# Editing a nanobody against ribosomal protein bS20

The target is small ribosomal subunit protein bS20 from Bacillota: MANTKSAIKRAKTARKRQLRNASYKSAMKTAIKKFEAALAAGDRENLEATYRKAIRLIDKVATKGVIHPNTRDRKKSKLARKLNQALA

The starting binder is a nanobody of 116 residues: EVQLVESGGGLVQAGGSLGLSCSASGLTSSIAAMGWYRQAPGKQREFVARISSLLPTEYADTVKGRFTISRDNAKNTVYLQMNSLKPEDTAVYYCSSKRLYRPAYWGQGTLVTVSS

Predicted complex (target, then binder):
Amino acid sequence: MANTKSAIKRAKTARKRQLRNASYKSAMKTAIKKFEAALAAGDRENLEATYRKAIRLIDKVATKGVIHPNTRDRKKSKLARKLNQALA
Amino acid sequence: EVQLVESGGGLVQAGGSLGLSCSASGLTSSIAAMGWYRQAPGKQREFVARISSLLPTEYADTVKGRFTISRDNAKNTVYLQMNSLKPEDTAVYYCSSKRLYRPAYWGQGTLVTVSS
């Protein structure tokens, strides 16, 4: 049976992880929104940089265990599909 | 407005190789992808290969492993290296450039004839 000090440590560690995960998710969501905005505006100048950053952050968030690899693959495929539709 | 000029077409024997090039000029900063299509006599135009900075390079199944598309961004030029050519590869080859959400620009085409 864990003692009170052990339970406090586990709760503090869980909270720290929760805040870090939320920060990673927020950064990923922002990068995706910036890519989507550049794509919708036809902003060729910023399109590549925003696309590559979104892909990089989706991969990073998955590496940190914040999203499942299947979710990572699905999100990357959705972005690629949007590019393909704009190029059709 | 974008202008596309293909070159490199000609007559080659089966099993041989031929390199095509396509030079883009004009408002090239808006180009998101470039590619090659071909049209044999009496048939519909078909996709051959596409290259962009954002998506993986794509090839039609019928040319994969034999054809290679490449790009020189400084010159706004794409190349199609065609190896192990077959009589079925005989066609007019068209360069295309694609902008986001806009119709493609097309070149005038270059004839490739592969004799058996």

The site is mostly helical. One stretch of the target supplies Ala38, Leu39, Arg44, Leu47, Glu48, Tyr51 and Arg52, with Gly42 and Asp43 in a loop. Another supplies Ala80, Leu83, Asn84, Ala86 and Leu87, just before the terminal Ala88. Numbering runs sequentially along each chain and follows no antibody scheme.

Every structure and binding outcome here is a computational prediction, with no measurement behind it. A script picks the edits, and each variant is built on and compared with the incumbent, the best design so far. At first that is the starting nanobody, which has no reliably predicted position on the target.

## The binding loops: CDR1, CDR2 and CDR3

The form of the binder carrying A32R in CDR1 and Y101E in CDR3 is predicted to grip the target less tightly. Both edits add charge, replacing a methyl group and an aromatic ring. Neither this variant nor its parent has a dependable pose, so contacts cannot explain the loss, and the starting design stays.

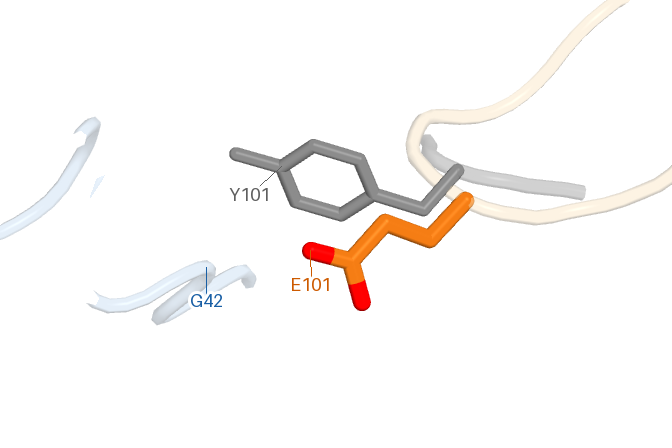
Y101E near target Gly42, with the old binder overlaid on the new pose; in all close-ups the old side chain is gray, the new one orange and target residues blue. In every panel, a dashed line is a polar contact in that particular model; some don't hold up in repeat predictions, and the text doesn't count them.

Once S53A in CDR2 and Y101P are introduced, the modelled interaction weakens. Alanine removes a hydroxyl, while proline restricts the backbone and removes its hydrogen-bond donor. Either might disturb a loop, but the placement remains uncertain and the pair is dropped.

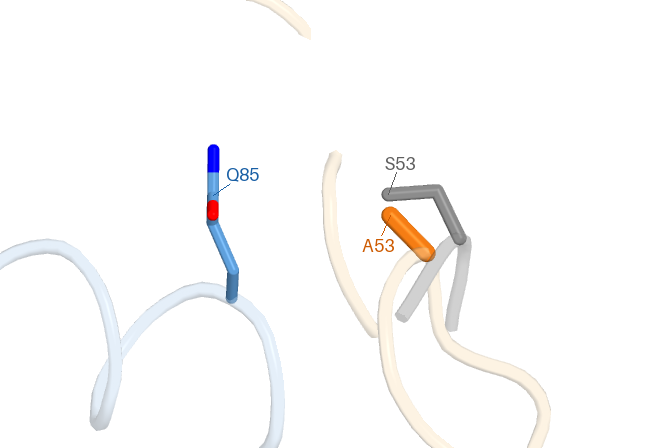
S53A with target Gln85, the old binder overlaid on the new pose.

Introduced together, S53R and the CDR3 edit L100E are a predicted setback for binding. A small polar residue becomes long and positive, and a hydrophobic one becomes negative. Charges are costly to bury without a partner, though there is no reliable pose to show whether that happens here. Neither edit is kept.

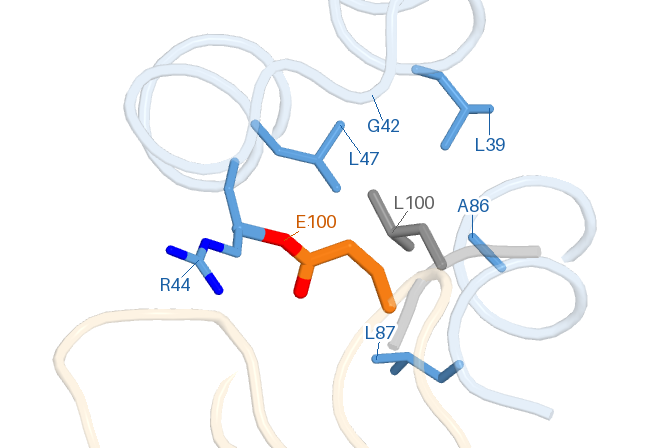
L100E with target Leu39, Gly42, Arg44, Leu47, Ala86 and Leu87.

I31L in CDR1, paired with L100I, renders the binder less potent in the prediction. These edits preserve size and hydrophobicity and only move a branch in each side chain. Shape may therefore matter, but the docking is too uncertain to say where, and the pair is discarded.

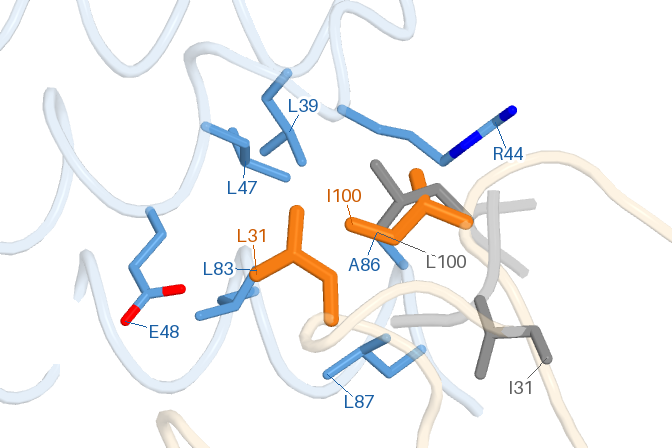
L100I and I31L with target Leu39, Arg44, Leu47, Glu48, Leu83, Ala86 and Leu87.

With L54I in CDR2 and Y101V, the binder is expected to hold the target less tightly. Both new residues branch close to the backbone, which limits the conformations a loop can adopt. No clear binding mode emerges to test that explanation, and the incumbent stands.

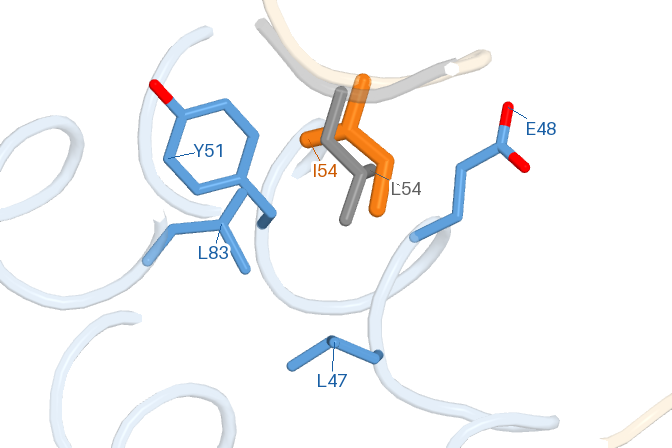
L54I with target Leu47, Glu48, Tyr51 and Leu83.

Once S29G and I31L are made in CDR1, the computed interaction weakens. Glycine gives up a side chain and adds flexibility, which can raise the cost of ordering a loop. That remains a guess while the complex is unresolved. The variant is set aside.

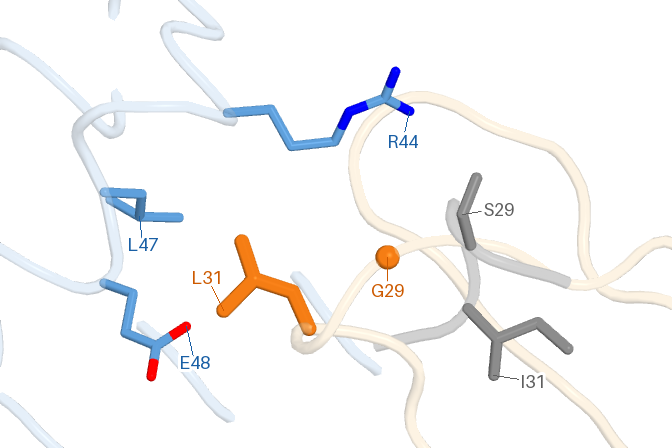
I31L and S29G with target Arg44, Leu47 and Glu48, the old binder overlaid on the new pose.

Introduced with A33R, also in CDR1, I31L makes a roughly neutral change for predicted binding. This variant does settle into a pose. Binder Leu31 rests against target Leu47, while binder Arg33 hydrogen-bonds to target Asn84 and lies along Leu87. Arginine can do both because its polar tip sits on a long hydrocarbon stem. Still, identifiable contacts bring no clear gain, and the starting design remains the incumbent.

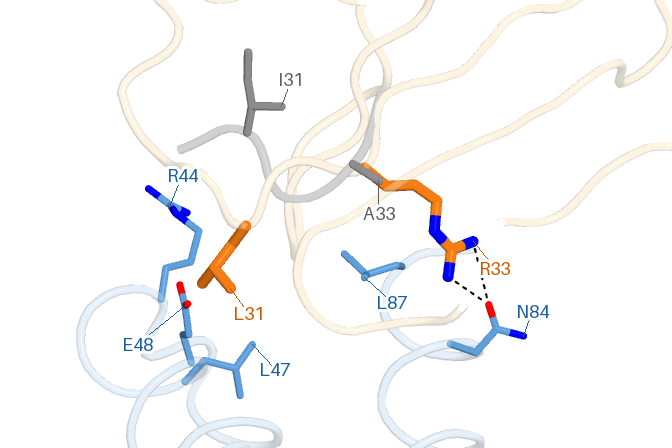
I31L and A33R with target Arg44, Leu47, Glu48, Asn84 and Leu87.

A33W with S53R renders the binder less potent at binding in the model. Both edits put large side chains where small ones stood, so crowding is possible. With no trustworthy pose, neither can be singled out, and both are dropped.

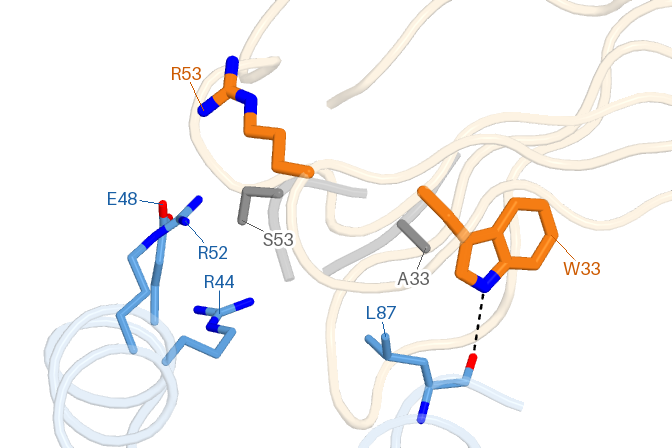
S53R and A33W with target Arg44, Glu48, Arg52 and Leu87.

The K98M and Y101F form, edited only in CDR3, has a looser predicted grip. It loses a positive charge and a hydroxyl while keeping similar shapes. Making the loop more hydrophobic in this way yields no settled pose, and the incumbent is unchanged.

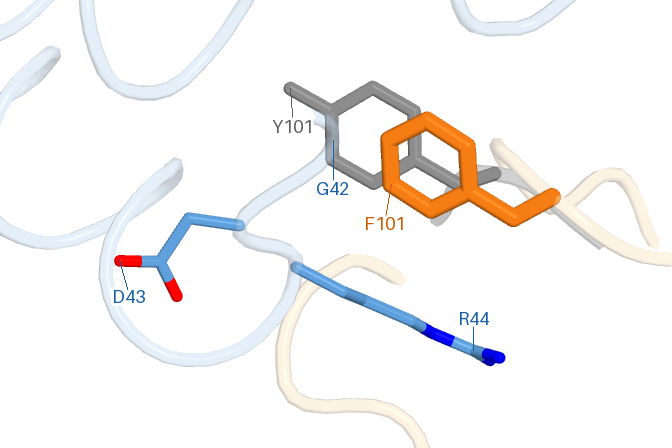
Y101F with target Gly42, Asp43 and Arg44, the old binder overlaid on the new pose.

Once I31S and L54V are introduced, the predicted interaction weakens. Each trims hydrophobic surface from a loop, perhaps leaving less to bury against the target. There are no dependable contacts to confirm this, and the pair is not kept.

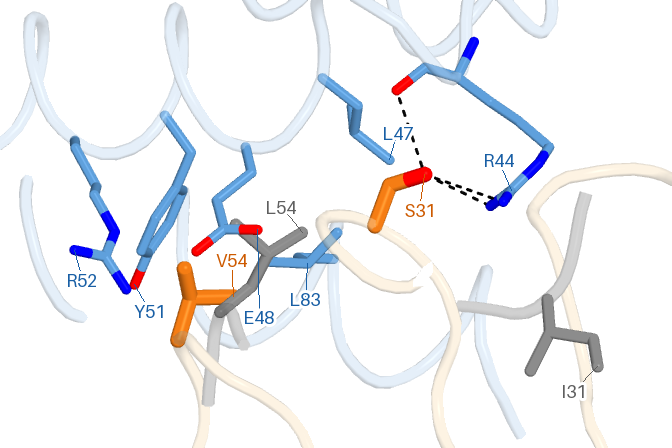
L54V and I31S with target Arg44, Leu47, Glu48, Tyr51, Arg52 and Leu83.

## Around target Arg44 and the C-terminal helix

Introduced into this binder, S52I in CDR2 and R99E in CDR3 are a predicted improvement for binding. Unlike its parent, the variant takes up a defined position. Binder Ile52 nestles against target Asn84 and Leu87, offering a hydrophobic surface that serine lacks. Binder Glu99 only grazes target Arg44 and Leu87, but reversing the charge may remove repulsion from that arginine. The credit cannot be divided, and both edits enter the new incumbent.

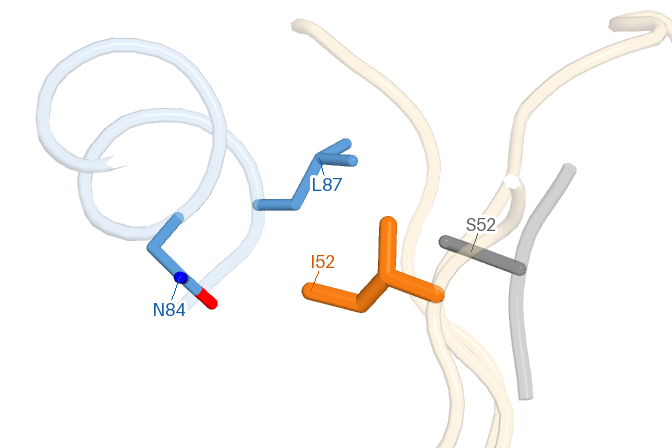
S52I with target Asn84 and Leu87.

I52R with E99A renders the binder far less potent in the prediction. The defined pose disappears, taking with it the packing of binder Ile52 and the light touch of Glu99. A plausible reading is that a charged residue suits the surface by target Leu87 poorly, that the acid near target Arg44 is missed, or both. Ile52 and Glu99 stay.

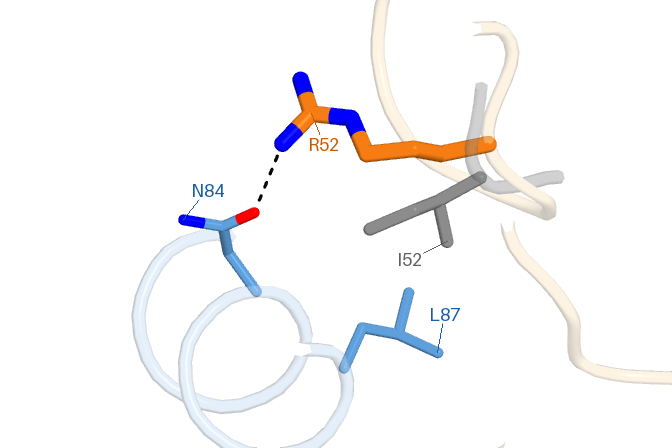
I52R with target Asn84 and Leu87.

The A32Y and Y101T form is predicted to grip the target more tightly. Binder Tyr101 had hydrogen-bonded to the backbone of target Ala40 and leaned on Ala41 and Gly42. The smaller Thr101 instead hydrogen-bonds to target Arg44. Binder Tyr32 brushes target Leu87, where alanine had no steady contact.

The gain comes even though binder Leu54 loses its packing on target Glu48, and binder Leu55 its packing on target Tyr51. A short side chain with a hydroxyl may suit position 101, which would fit the poorer variants carrying Glu, Pro, Val or Phe there, although each had a second edit. Both Tyr32 and Thr101 are carried forward.

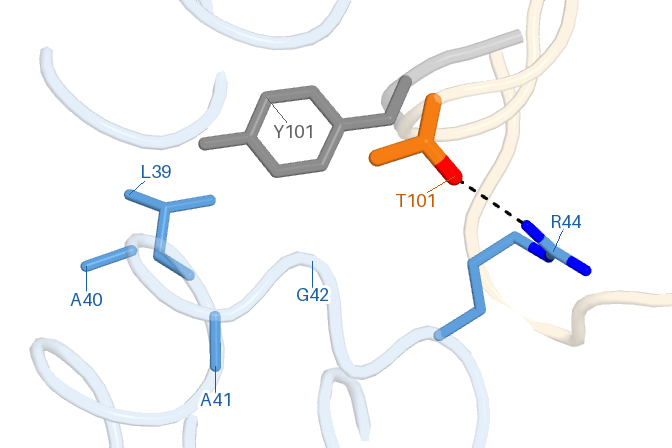
Y101T with target Leu39, Ala40, Ala41, Gly42 and Arg44.

## Along target Leu47, Glu48 and Tyr51

Once S30T and Y32V are introduced in CDR1, the modelled interaction persists about unaltered. Binder Thr30 keeps serine's hydrogen bond to target Glu48, though not its packing, and binder Leu54 regains contact with that glutamate. Binder Val32 loses tyrosine's faint touch on target Leu87.

Either hydroxyl residue seems able to serve at position 30. The dispensable ring at 32 also hints that Thr101 matters more in the previous gain, without proving it. The incumbent stays.

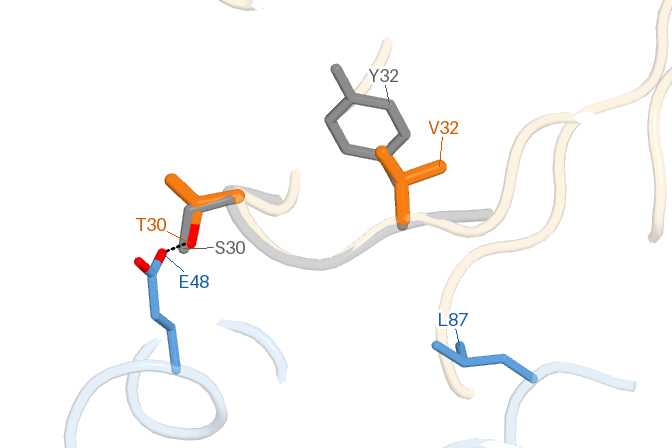
S30T and Y32V with target Glu48 and Leu87.

Introduced together, L55Q in CDR2 and L100V are about neutral for predicted binding. Binder Leu55 had packed against target Ala80, Leu83 and Asn84. Glutamine gives up Leu83 but adds a hydrogen bond to target Tyr51. Binder Val100 retains leucine's packing on target Leu39 and Leu47 and its backbone hydrogen bond to Arg44, while trading packing on Gly42 and Arg44 for Ala86 and Leu87.

Other contacts shift too. Binder Ser29 hydrogen-bonds to the backbone of target Arg44 and binder Glu99 packs against that residue, but binder Arg102 brings a like charge close to it. Binder Ile52 slips off target Asn84 and Leu87, and binder Leu54 off target Arg52. Gains and losses appear to cancel, and both leucines remain.

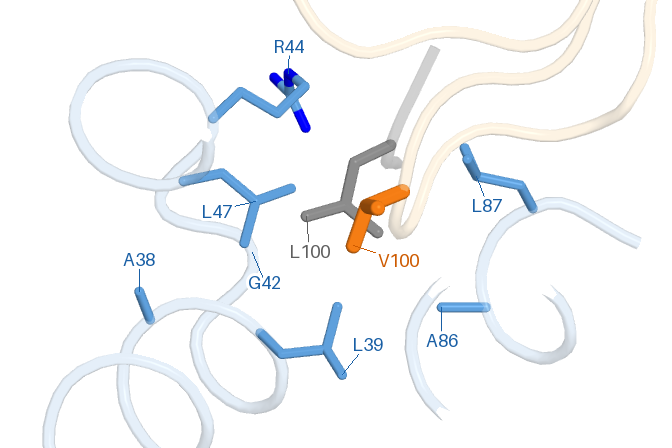
L100V with target Ala38, Leu39, Gly42, Arg44, Leu47, Ala86 and Leu87.

## CDR2 and the target's C-terminus

R50N with E58L renders the binder less potent at binding, according to the model. Binder Glu58 had hydrogen-bonded to target Asn84, which leucine cannot do with its side chain and now scarcely reaches. Binder Asn50 loses arginine's light contact with target Ala88. Binder Leu55 picks up target Tyr51, but binder Leu100 lets go of target Leu47.

The lost hydrogen bond is a reasonable suspect, although the change at position 50 and the altered packing may contribute. Arg50 and Glu58 are retained.

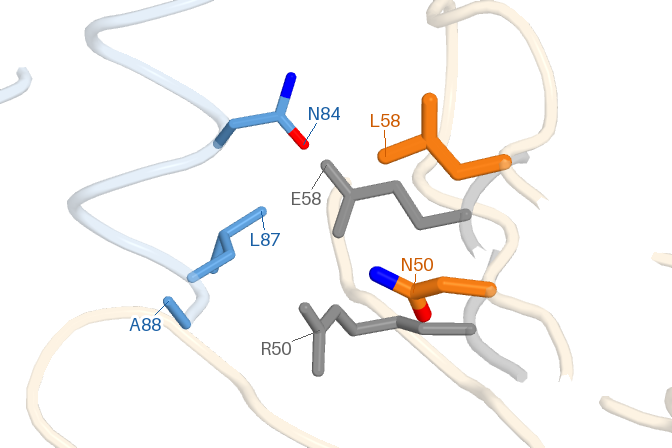
E58L and R50N with target Asn84, Leu87 and Ala88.

## CDR1 and the neighbourhood of target Arg44

The S29D and A33Y form is predicted to grip the target far less tightly. In the incumbent, binder Ser29 sits against target Arg44 and binder Ala33 just reaches target Leu87. After the edits, no reliable pose remains.

An acid near arginine looks attractive, but target Glu48 is also close to this loop and could repel it. Alternatively, a rigid ring may not fit at position 33, where the tryptophan variant also fares poorly and the flexible arginine is tolerated. The causes cannot be separated, and both edits are dropped.

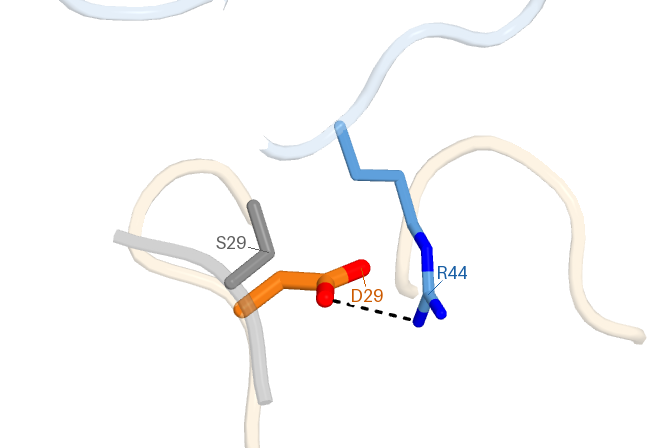
S29D with target Arg44.

Once T28V in CDR1 and S53T are introduced, the predicted interaction strengthens. The contacts do not explain why: binder position 28 only skims target Arg44, and position 53 only skims target Leu83, both before and after. The first edit replaces a hydroxyl with a methyl and the second adds a methyl, so a subtle effect on loop shape or burial is possible. Both join the incumbent.

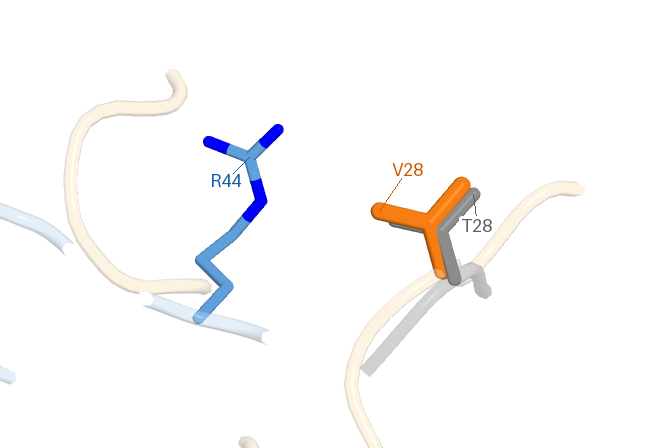
T28V with target Arg44.

Introduced into this binder, V28Y and E99D are a setback for computed binding. Binder Tyr28 loses valine's slight contact with target Arg44. Binder Asp99 packs against that arginine and forms a salt bridge, where glutamate had hardly touched it, and binder Thr101 packs against it too.

However, binder Leu100 loses its backbone hydrogen bond to target Arg44, and binder Arg102 loses its packing there. The new salt bridge may come at the expense of the arrangement that holds CDR3 in place, though Tyr28 could also be responsible. The incumbent stands.

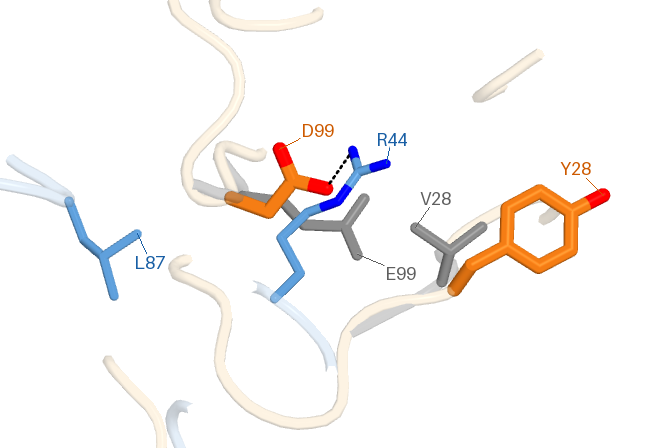
E99D and V28Y with target Arg44 and Leu87.

## The whole interface

The best design carries T28V, A32Y, S52I, S53T, R99E and Y101T: EVQLVESGGGLVQAGGSLGLSCSASGLVSSIYAMGWYRQAPGKQREFVARIITLLPTEYADTVKGRFTISRDNAKNTVYLQMNSLKPEDTAVYYCSSKELTRPAYWGQGTLVTVSS

Its predicted binding is far better than that of the start, and its modelled interface is moderately confident.

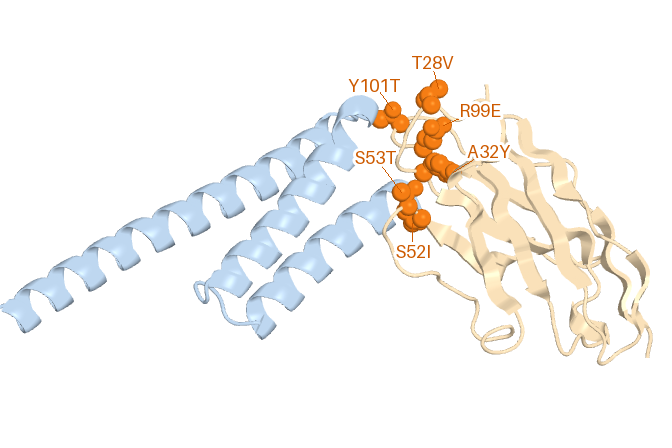
The final complex, with the target pale blue, the binder pale orange and side chains that differ from the start shown as orange spheres.

The predictions favor hydrophobic side chains across the target's exposed helices. Binder Ile31 meets target Leu47, Glu48 and Leu83, and binder Leu100 covers target Leu39, Gly42, Arg44 and Leu47. In CDR2, Ile52 rests on target Asn84 and Leu87, Leu54 on Tyr51 and Arg52, and Leu55 on Ala80, Leu83 and Asn84. Binder Ala33 and Lys98 also pack on target Leu87, and binder Arg50 on Ala88.

Around that packing, the models favor well-placed hydrogen bonds: a small hydroxyl residue at binder position 30 for target Glu48, glutamate at 58 for target Asn84, and both Thr101 and the Leu100 backbone for target Arg44. Binder Ser29 and Arg102 flank that arginine, and the best design has glutamate nearby at 99. Positions 32 and 55 appear more forgiving.

Because the edits come in pairs, the cautions are tentative. The predictions disfavor variants with aromatic rings at 33, arginine at 52 or 53, aspartate at 29, glutamate at 100 or leucine at 58. They also argue against adding a salt bridge to target Arg44 if it costs the backbone hydrogen bond and packing already there.